Scientist: The target is the RNA-binding protein KhpA from Actinomycetota: MLSAALEHLVKGIVDHPDEVRITSATSPRGEVLEVRVHPDDRGRVIGRGGRNAKALRTLIGALAGSRRVRVDVADD

The starting nanobody, numbered sequentially along its chain, is: QWQLVESGGGLVQAGGSLRLSCTASGFTYILRLTAWYRQTAGNEREWVAFIQYGGGAEYAKSVKGRFTISRDNAKNTVYLQMNSLKPEDTAVYYCATLALFRRTGEMSVYWGQGTPVTVSS

Predicted complex (target, then binder):
Amino acid sequence: MLSAALEHLVKGIVDHPDEVRITSATSPRGEVLEVRVHPDDRGRVIGRGGRNAKALRTLIGALAGSRRVRVDVADD
Amino acid sequence: QWQLVESGGGLVQAGGSLRLSCTASGFTYILRLTAWYRQTAGNEREWVAFIQYGGGAEYAKSVKGRFTISRDNAKNTVYLQMNSLKPEDTAVYYCATLALFRRTGEMSVYWGQGTPVTVSS
């Protein structure tokens, strides 16, 4: 559910939407949603000064409520 | 200069209905995802429903079948139709949207101020 929302949001801003992958991992510290995109799209997902990544984290955090959820943009 | 404005909250008896609205005025962005969430007196925050730009909708289990989220792009408005209300639905309801400005690729999150809903027995 949160991963589907994140996937939709990321696909809306990248040039290669078919390369978008969201993976979910659960740990004692909470859930991590990892965003992988085409290397040419990583800058778009992060945005100037990290603004896009911050916006994604903010909305996903609000949807998560009391659940601890992080959003990480993967290095490639 | 623009804001999300929620409306439609109030006091209603159990079994009743309300329709909440979340309107973006002066909007120059694409609303990629708009969500309703609610916060009770115990400070728990719970997502309720969201709708994607393409019209896909998802609901929390506690409201599925009773609440319907929809959008009217001509009015820049997202609605939450709440039917068969229960006292457990009492909360402050907020809308939030992730907006995309196509010219720059900039995304921003916008929050409403909240609209209180009280469902009495």

Colleague: All structures and changes in binding here are computed, not measured.

Scientist: In the first round, is the binder's F50G mutation likely to gain or lose affinity?

Colleague: It is predicted to lose affinity, so the starting design remains the parent. F50, in CDR2, rests against the target's M1 and A5. The variant cannot be placed reliably, but glycine presumably leaves that nonpolar patch uncovered.

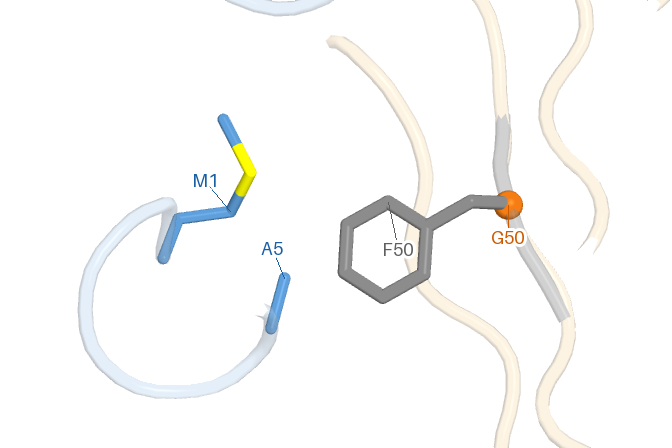
F50G overlaid on the parent's pose near target M1 and A5, with the old side chain gray, the new orange and target residues blue. The close-ups each come from a single predicted structure, whose polar contacts are dashed; the text counts only contacts that most of the models share.

Scientist: Would R32L with M107L be a step backward?

Colleague: No, the prediction is more like standing still, and neither is kept. In CDR1, either residue at 32 makes a backbone hydrogen bond to target H8. In CDR3, leucine preserves methionine's packing against target I13, N52 and L56 and its backbone bond to N52, as suits a similarly sized hydrophobic residue.

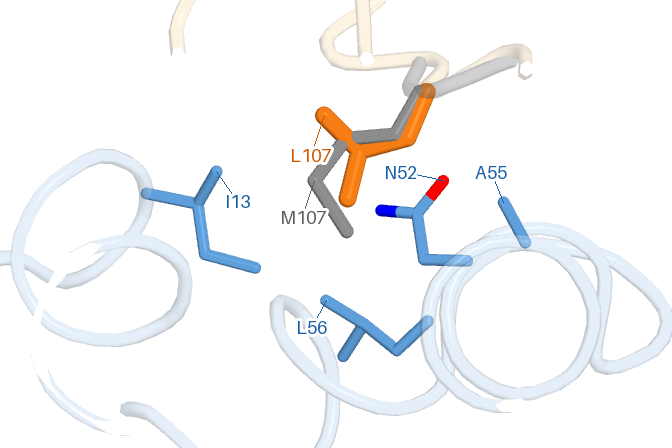
M107L beside target I13, N52, A55 and L56.

Scientist: For R32S, which way does binding move?

Colleague: Neither way in the prediction, so the parent stays. The backbone bond to target H8 gives way to glancing contact with H8 and L9, suggesting that the arginine contributes little here.

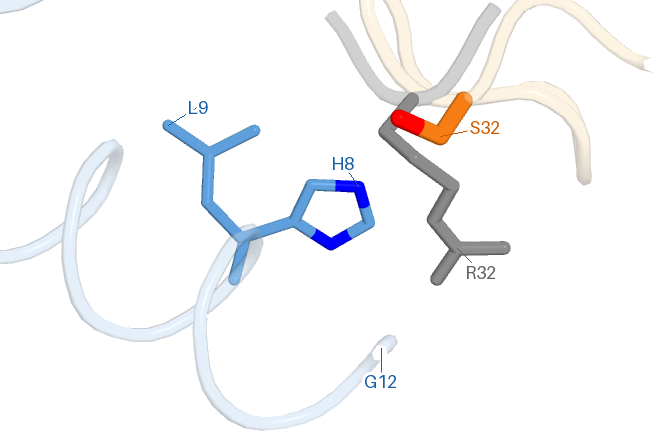
R32S beside target H8, L9 and G12.

Scientist: Is A35F with M107L enhancing, neutral or detrimental?

Colleague: Neutral, as computed, and neither carries forward. A35 in CDR1 only grazes target L63, whereas phenylalanine lies against L59 and L63. Residue 107 keeps target I13 and N52 but loses L56. More contact in one place may offset less in another.

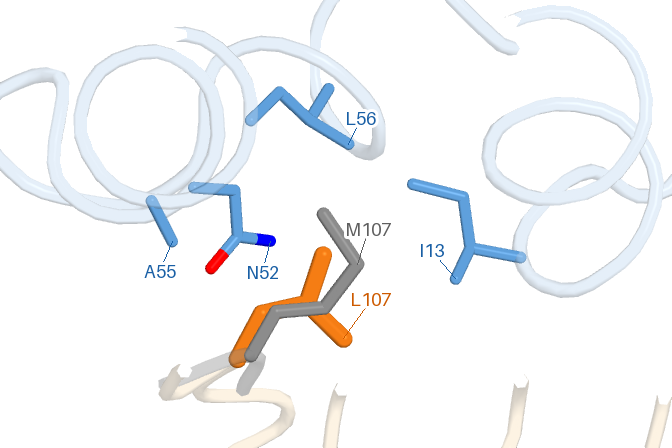
M107L with target I13, N52, A55 and L56.

Scientist: How does R32P with G54D and M107L stack up against the parent?

Colleague: Behind it in predicted binding, so all three are dropped. In the parent, R32 bonds through its backbone to target H8, which G54 in CDR2 also brushes. The variant has no dependable structure. M107L is tolerated in other rounds, so proline's constrained backbone or aspartate's added charge is the likelier cause.

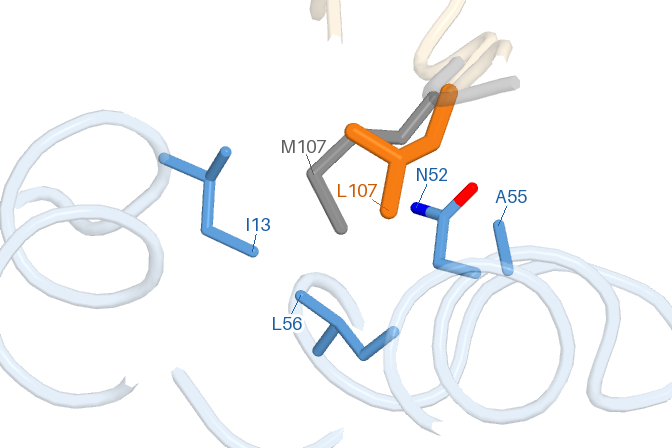
M107L near target I13, N52, A55 and L56.

Scientist: Should I expect L33F with Q52D to boost binding?

Colleague: No, expect no change, and the parent stands. L33 in CDR1 meets target A5, L9 and L59, and phenylalanine adds H8 and L63. At binder position 52 in CDR2, aspartate retains glutamine's hydrogen bond to target H8 but loses the packing against it. The binder's E106 also gains contact with target R51. These shifts may cancel.

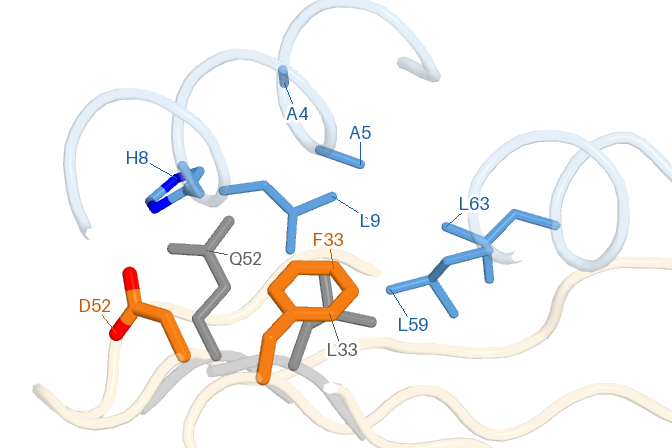
L33F and Q52D among target A4, A5, H8, L9, L59 and L63.

Scientist: Is Q52Y with M107L likely to gain or lose affinity?

Colleague: A gain is predicted, and this variant becomes the parent. Glutamine engages only target H8, while tyrosine lies against both A5 and H8 and hydrogen-bonds to the A5 backbone. L107 repeats methionine's contacts. A ring covering more of the helix is a plausible explanation, although Q52Y is not tried alone.

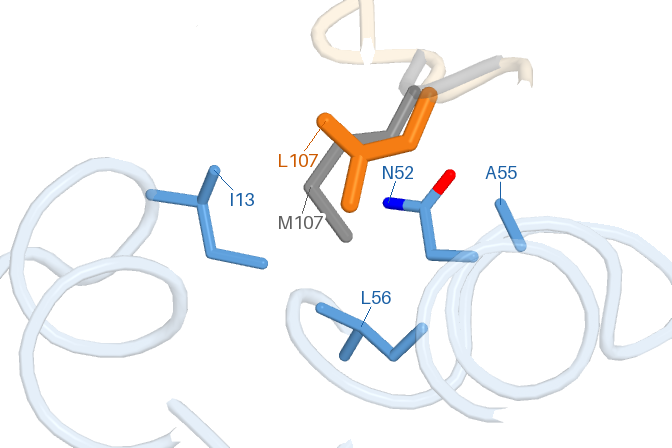
M107L alongside target I13, N52, A55 and L56.

Scientist: Would Y29G be a step backward?

Colleague: No, a predicted step forward, and G29 joins the parent. Neither residue at this CDR1 position has a lasting contact with the target, though the binder's R32 gains a hydrogen bond to the backbone of target H8. Glycine may let the loop settle differently, but its own contacts don't explain the gain.

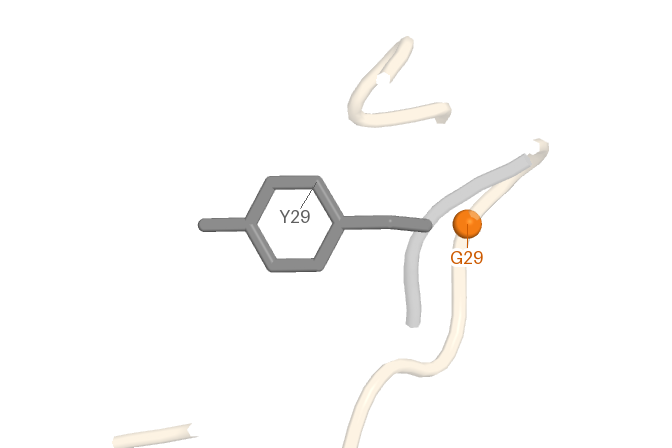
Y29G, with no target residue close enough to draw.

Scientist: Which direction does binding take with R32L, Y52Q and G54N?

Colleague: Steeply downward in the prediction, so none is kept. L32 gives up the bond to target H8 and only skims the helix. Q52 bonds to and touches H8 but lacks tyrosine's contact with target A5. New packing by the binder's N54 on H8 and F50 on A5 apparently cannot compensate. Losing the ring is a reasonable suspect.

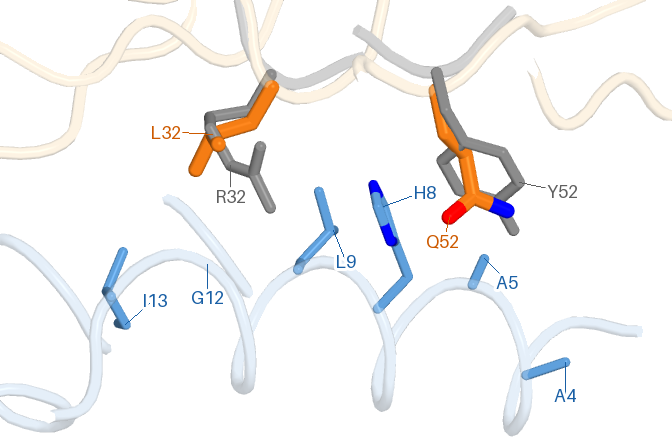
Y52Q and R32L beside target A4, A5, H8, L9, G12 and I13.

Scientist: How would you classify L98F with L107I and S108R?

Colleague: Strongly detrimental to computed affinity, leaving the parent unchanged. Within CDR3, F98 keeps target L9 and L59 but loses A55. I107 retains target I13 and the backbone bond, but trades packing on target N52 and L56 for A55. Where serine grazes target A55, R108 brings positive charge near target R51.

The binder's L33 and V109 also lose target L9 and L59 respectively, and its Y37 loses a bond to the target's L63 backbone. Poorer fit and repulsion may both contribute.

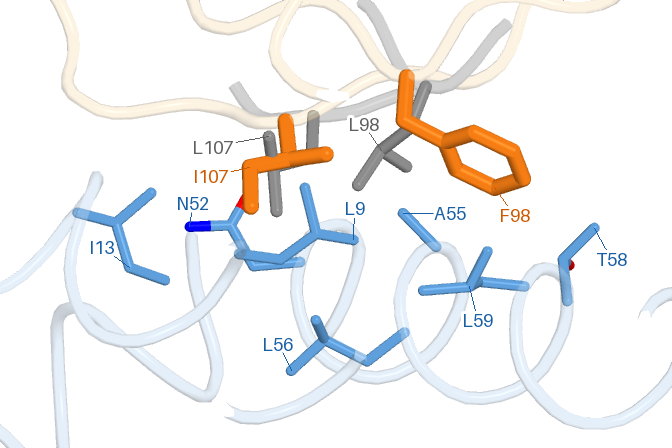
L107I and L98F among target L9, I13, N52, A55, L56, T58 and L59.

Scientist: How does R32L with E106D and S108G compare with the parent?

Colleague: Ahead of it in modelled binding, and all three carry forward. D106 in CDR3 preserves glutamate's salt bridge to target R51 and adds packing against it. G108, like serine, just brushes target A55. L32 exchanges the bond to target H8 for faint contact with L9, G12 and I13. The shorter acid and flexible glycine may seat CDR3 better, but their shares can't be separated.

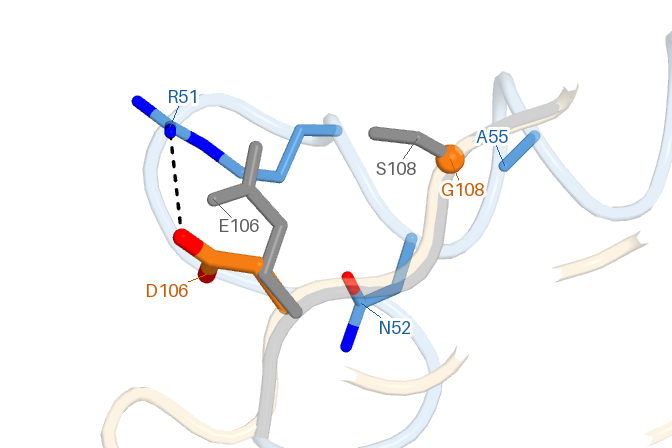
E106D and S108G beside target R51, N52 and A55.

Scientist: Should I expect a boost from F50V, Y52R and V109R?

Colleague: No, expect a large decline, so the parent stays. There, F50 covers target M1 and L63, Y52 covers target A5 and H8, and V109 in CDR3 covers target A55, T58 and L59. The variant's placement is uncertain, but removing two rings and adding two charges probably suits this largely nonpolar surface poorly.

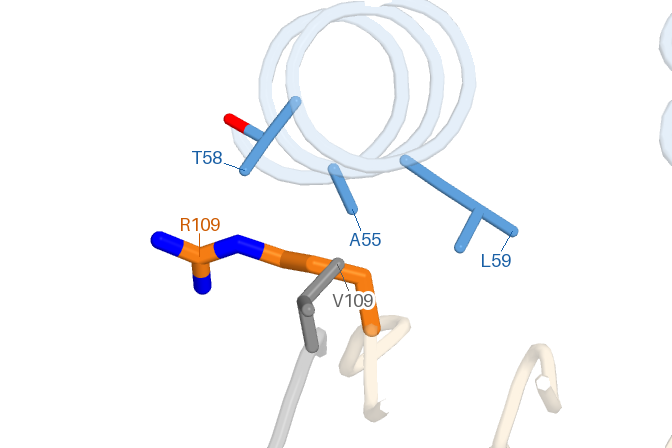
V109R beside target A55, T58 and L59.

Scientist: Is affinity likely to rise or fall with L32V and Y52N?

Colleague: It is predicted to fall sharply, and both are discarded. V32 sits more firmly than leucine against target L9, G12 and I13. The new asparagine bonds to and touches target H8 but loses A5. The binder's F50 gains target A4, A5 and H8, while its L33 loses target L59 and its Y37 loses contact with target A62 and the bond to L63. This suggests that the binder shifts toward one helix at the other's expense.

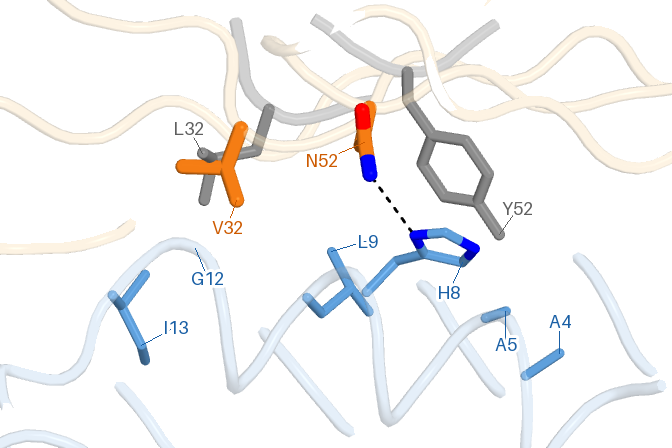
L32V and Y52N near target A4, A5, H8, L9, G12 and I13.

Scientist: Would L33P, L98I and G108D together set the binder back?

Colleague: Yes, predicted binding worsens greatly, and none is retained. The parent's L33 and L98 both press against target L9 and L59, with L98 also reaching A55, which G108 skims. No trustworthy arrangement emerges for the variant. Proline could distort CDR1, isoleucine branches closer to the backbone, and aspartate removes glycine's freedom, so any could contribute.

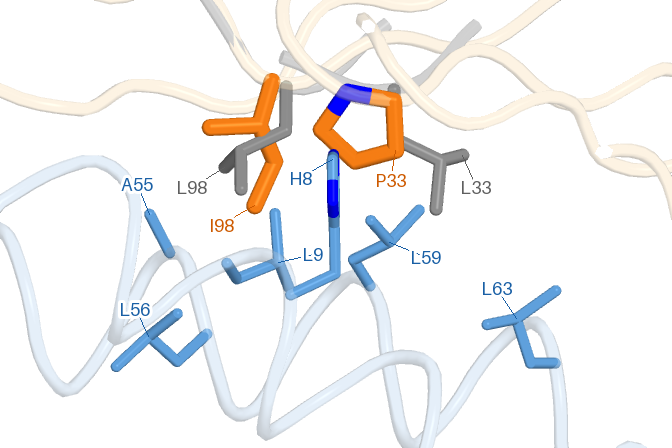
L98I and L33P among target H8, L9, A55, L56, L59 and L63.

Scientist: For G105K with G108A, what is the direction of any change?

Colleague: No change is predicted, so both glycines stay. K105 in CDR3 keeps the backbone bond to target N52 and reaches target R44, where like charges may offset the added packing. A108 grazes target A55 just as glycine does.

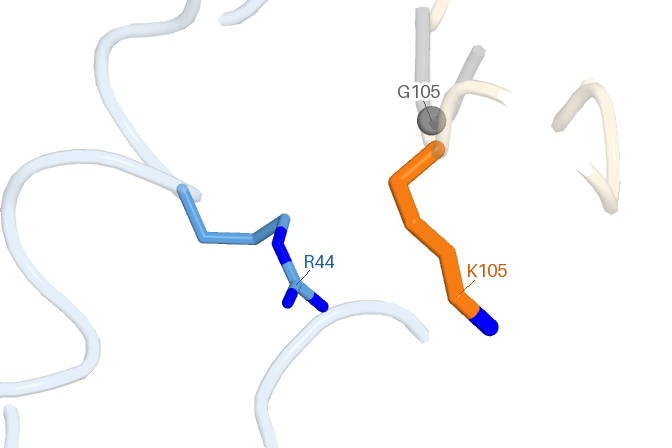
G105K beside target R44.

Scientist: Is L107M enhancing, neutral or detrimental?

Colleague: Neutral for predicted affinity, and leucine stays. Methionine makes the same contacts with target I13, N52 and L56, including the backbone bond, although the binder's L100 loses target I13. With these two residues seemingly interchangeable, tyrosine is the likely source of the earlier gain from Q52Y with M107L.

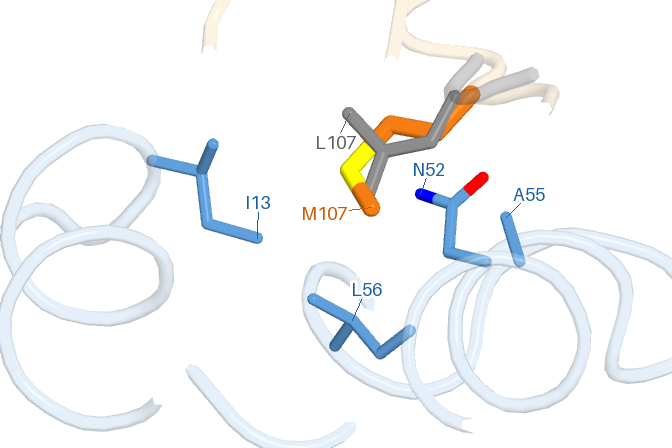
L107M beside target I13, N52, A55 and L56.

Scientist: How does L32V with L33M and V109W stack up?

Colleague: Far behind the parent in the prediction, so none is kept. L32 makes only light contact, but L33 rests on target L9 and L59, and V109 on target A55, T58 and L59. Tryptophan may be too bulky for valine's place, though with three mutations and no reliable structure, the cause remains open.

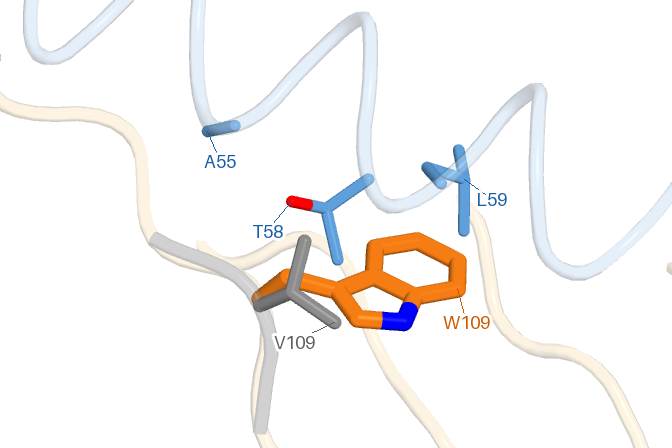
V109W overlaid on the parent's pose near target A55, T58 and L59.

Scientist: Which design ranks best overall?

Colleague: The one carrying Y29G, R32L, Q52Y, E106D, M107L and S108G. It has a confidently modelled interface and is predicted to bind far better than the start. Its sequence is: QWQLVESGGGLVQAGGSLRLSCTASGFTGILLLTAWYRQTAGNEREWVAFIYYGGGAEYAKSVKGRFTISRDNAKNTVYLQMNSLKPEDTAVYYCATLALFRRTGDLGVYWGQGTPVTVSS

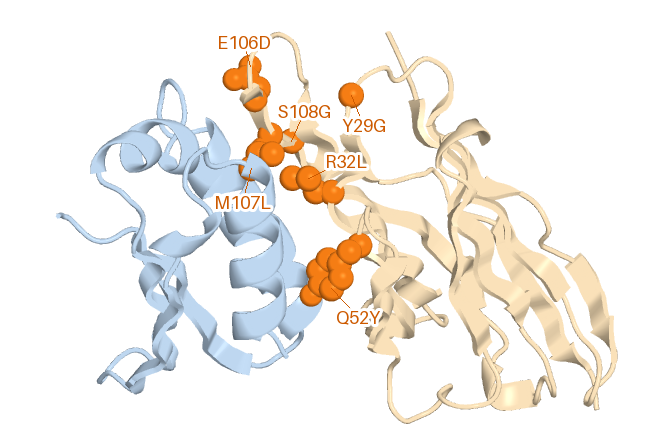
The final complex, with the target pale blue, the binder pale orange and side chains that differ from the start as orange spheres.

Scientist: What does this target want from a binder?

Colleague: The predictions favor closely fitting hydrophobic cover for its helices. The binder's L33 and L98 meet target L9 and L59, its L100 and L107 meet target I13, and its V109 lies on target A55, T58 and L59. Leucine or methionine serves at 107. Aromatic residues complete the cover, with framework W47 and CDR2 F50 on target M1 and L63, and Y52 on target A5 and H8.

The favored polar contacts are an acid at binder position 106 facing target R51, backbone bonds from 105 and 107 to target N52, and framework Y37 bonding to the target backbone at A62 and L63. Glycine is preferred over tyrosine at binder position 29, while 32 accepts several side chains.

The predictions argue against stripping the ring from 50 or 52. On the less certain evidence of combined mutations, they also disfavor proline at 32 or 33, reshaping L98, bulky or charged residues at 109, and positive charge beside target R51.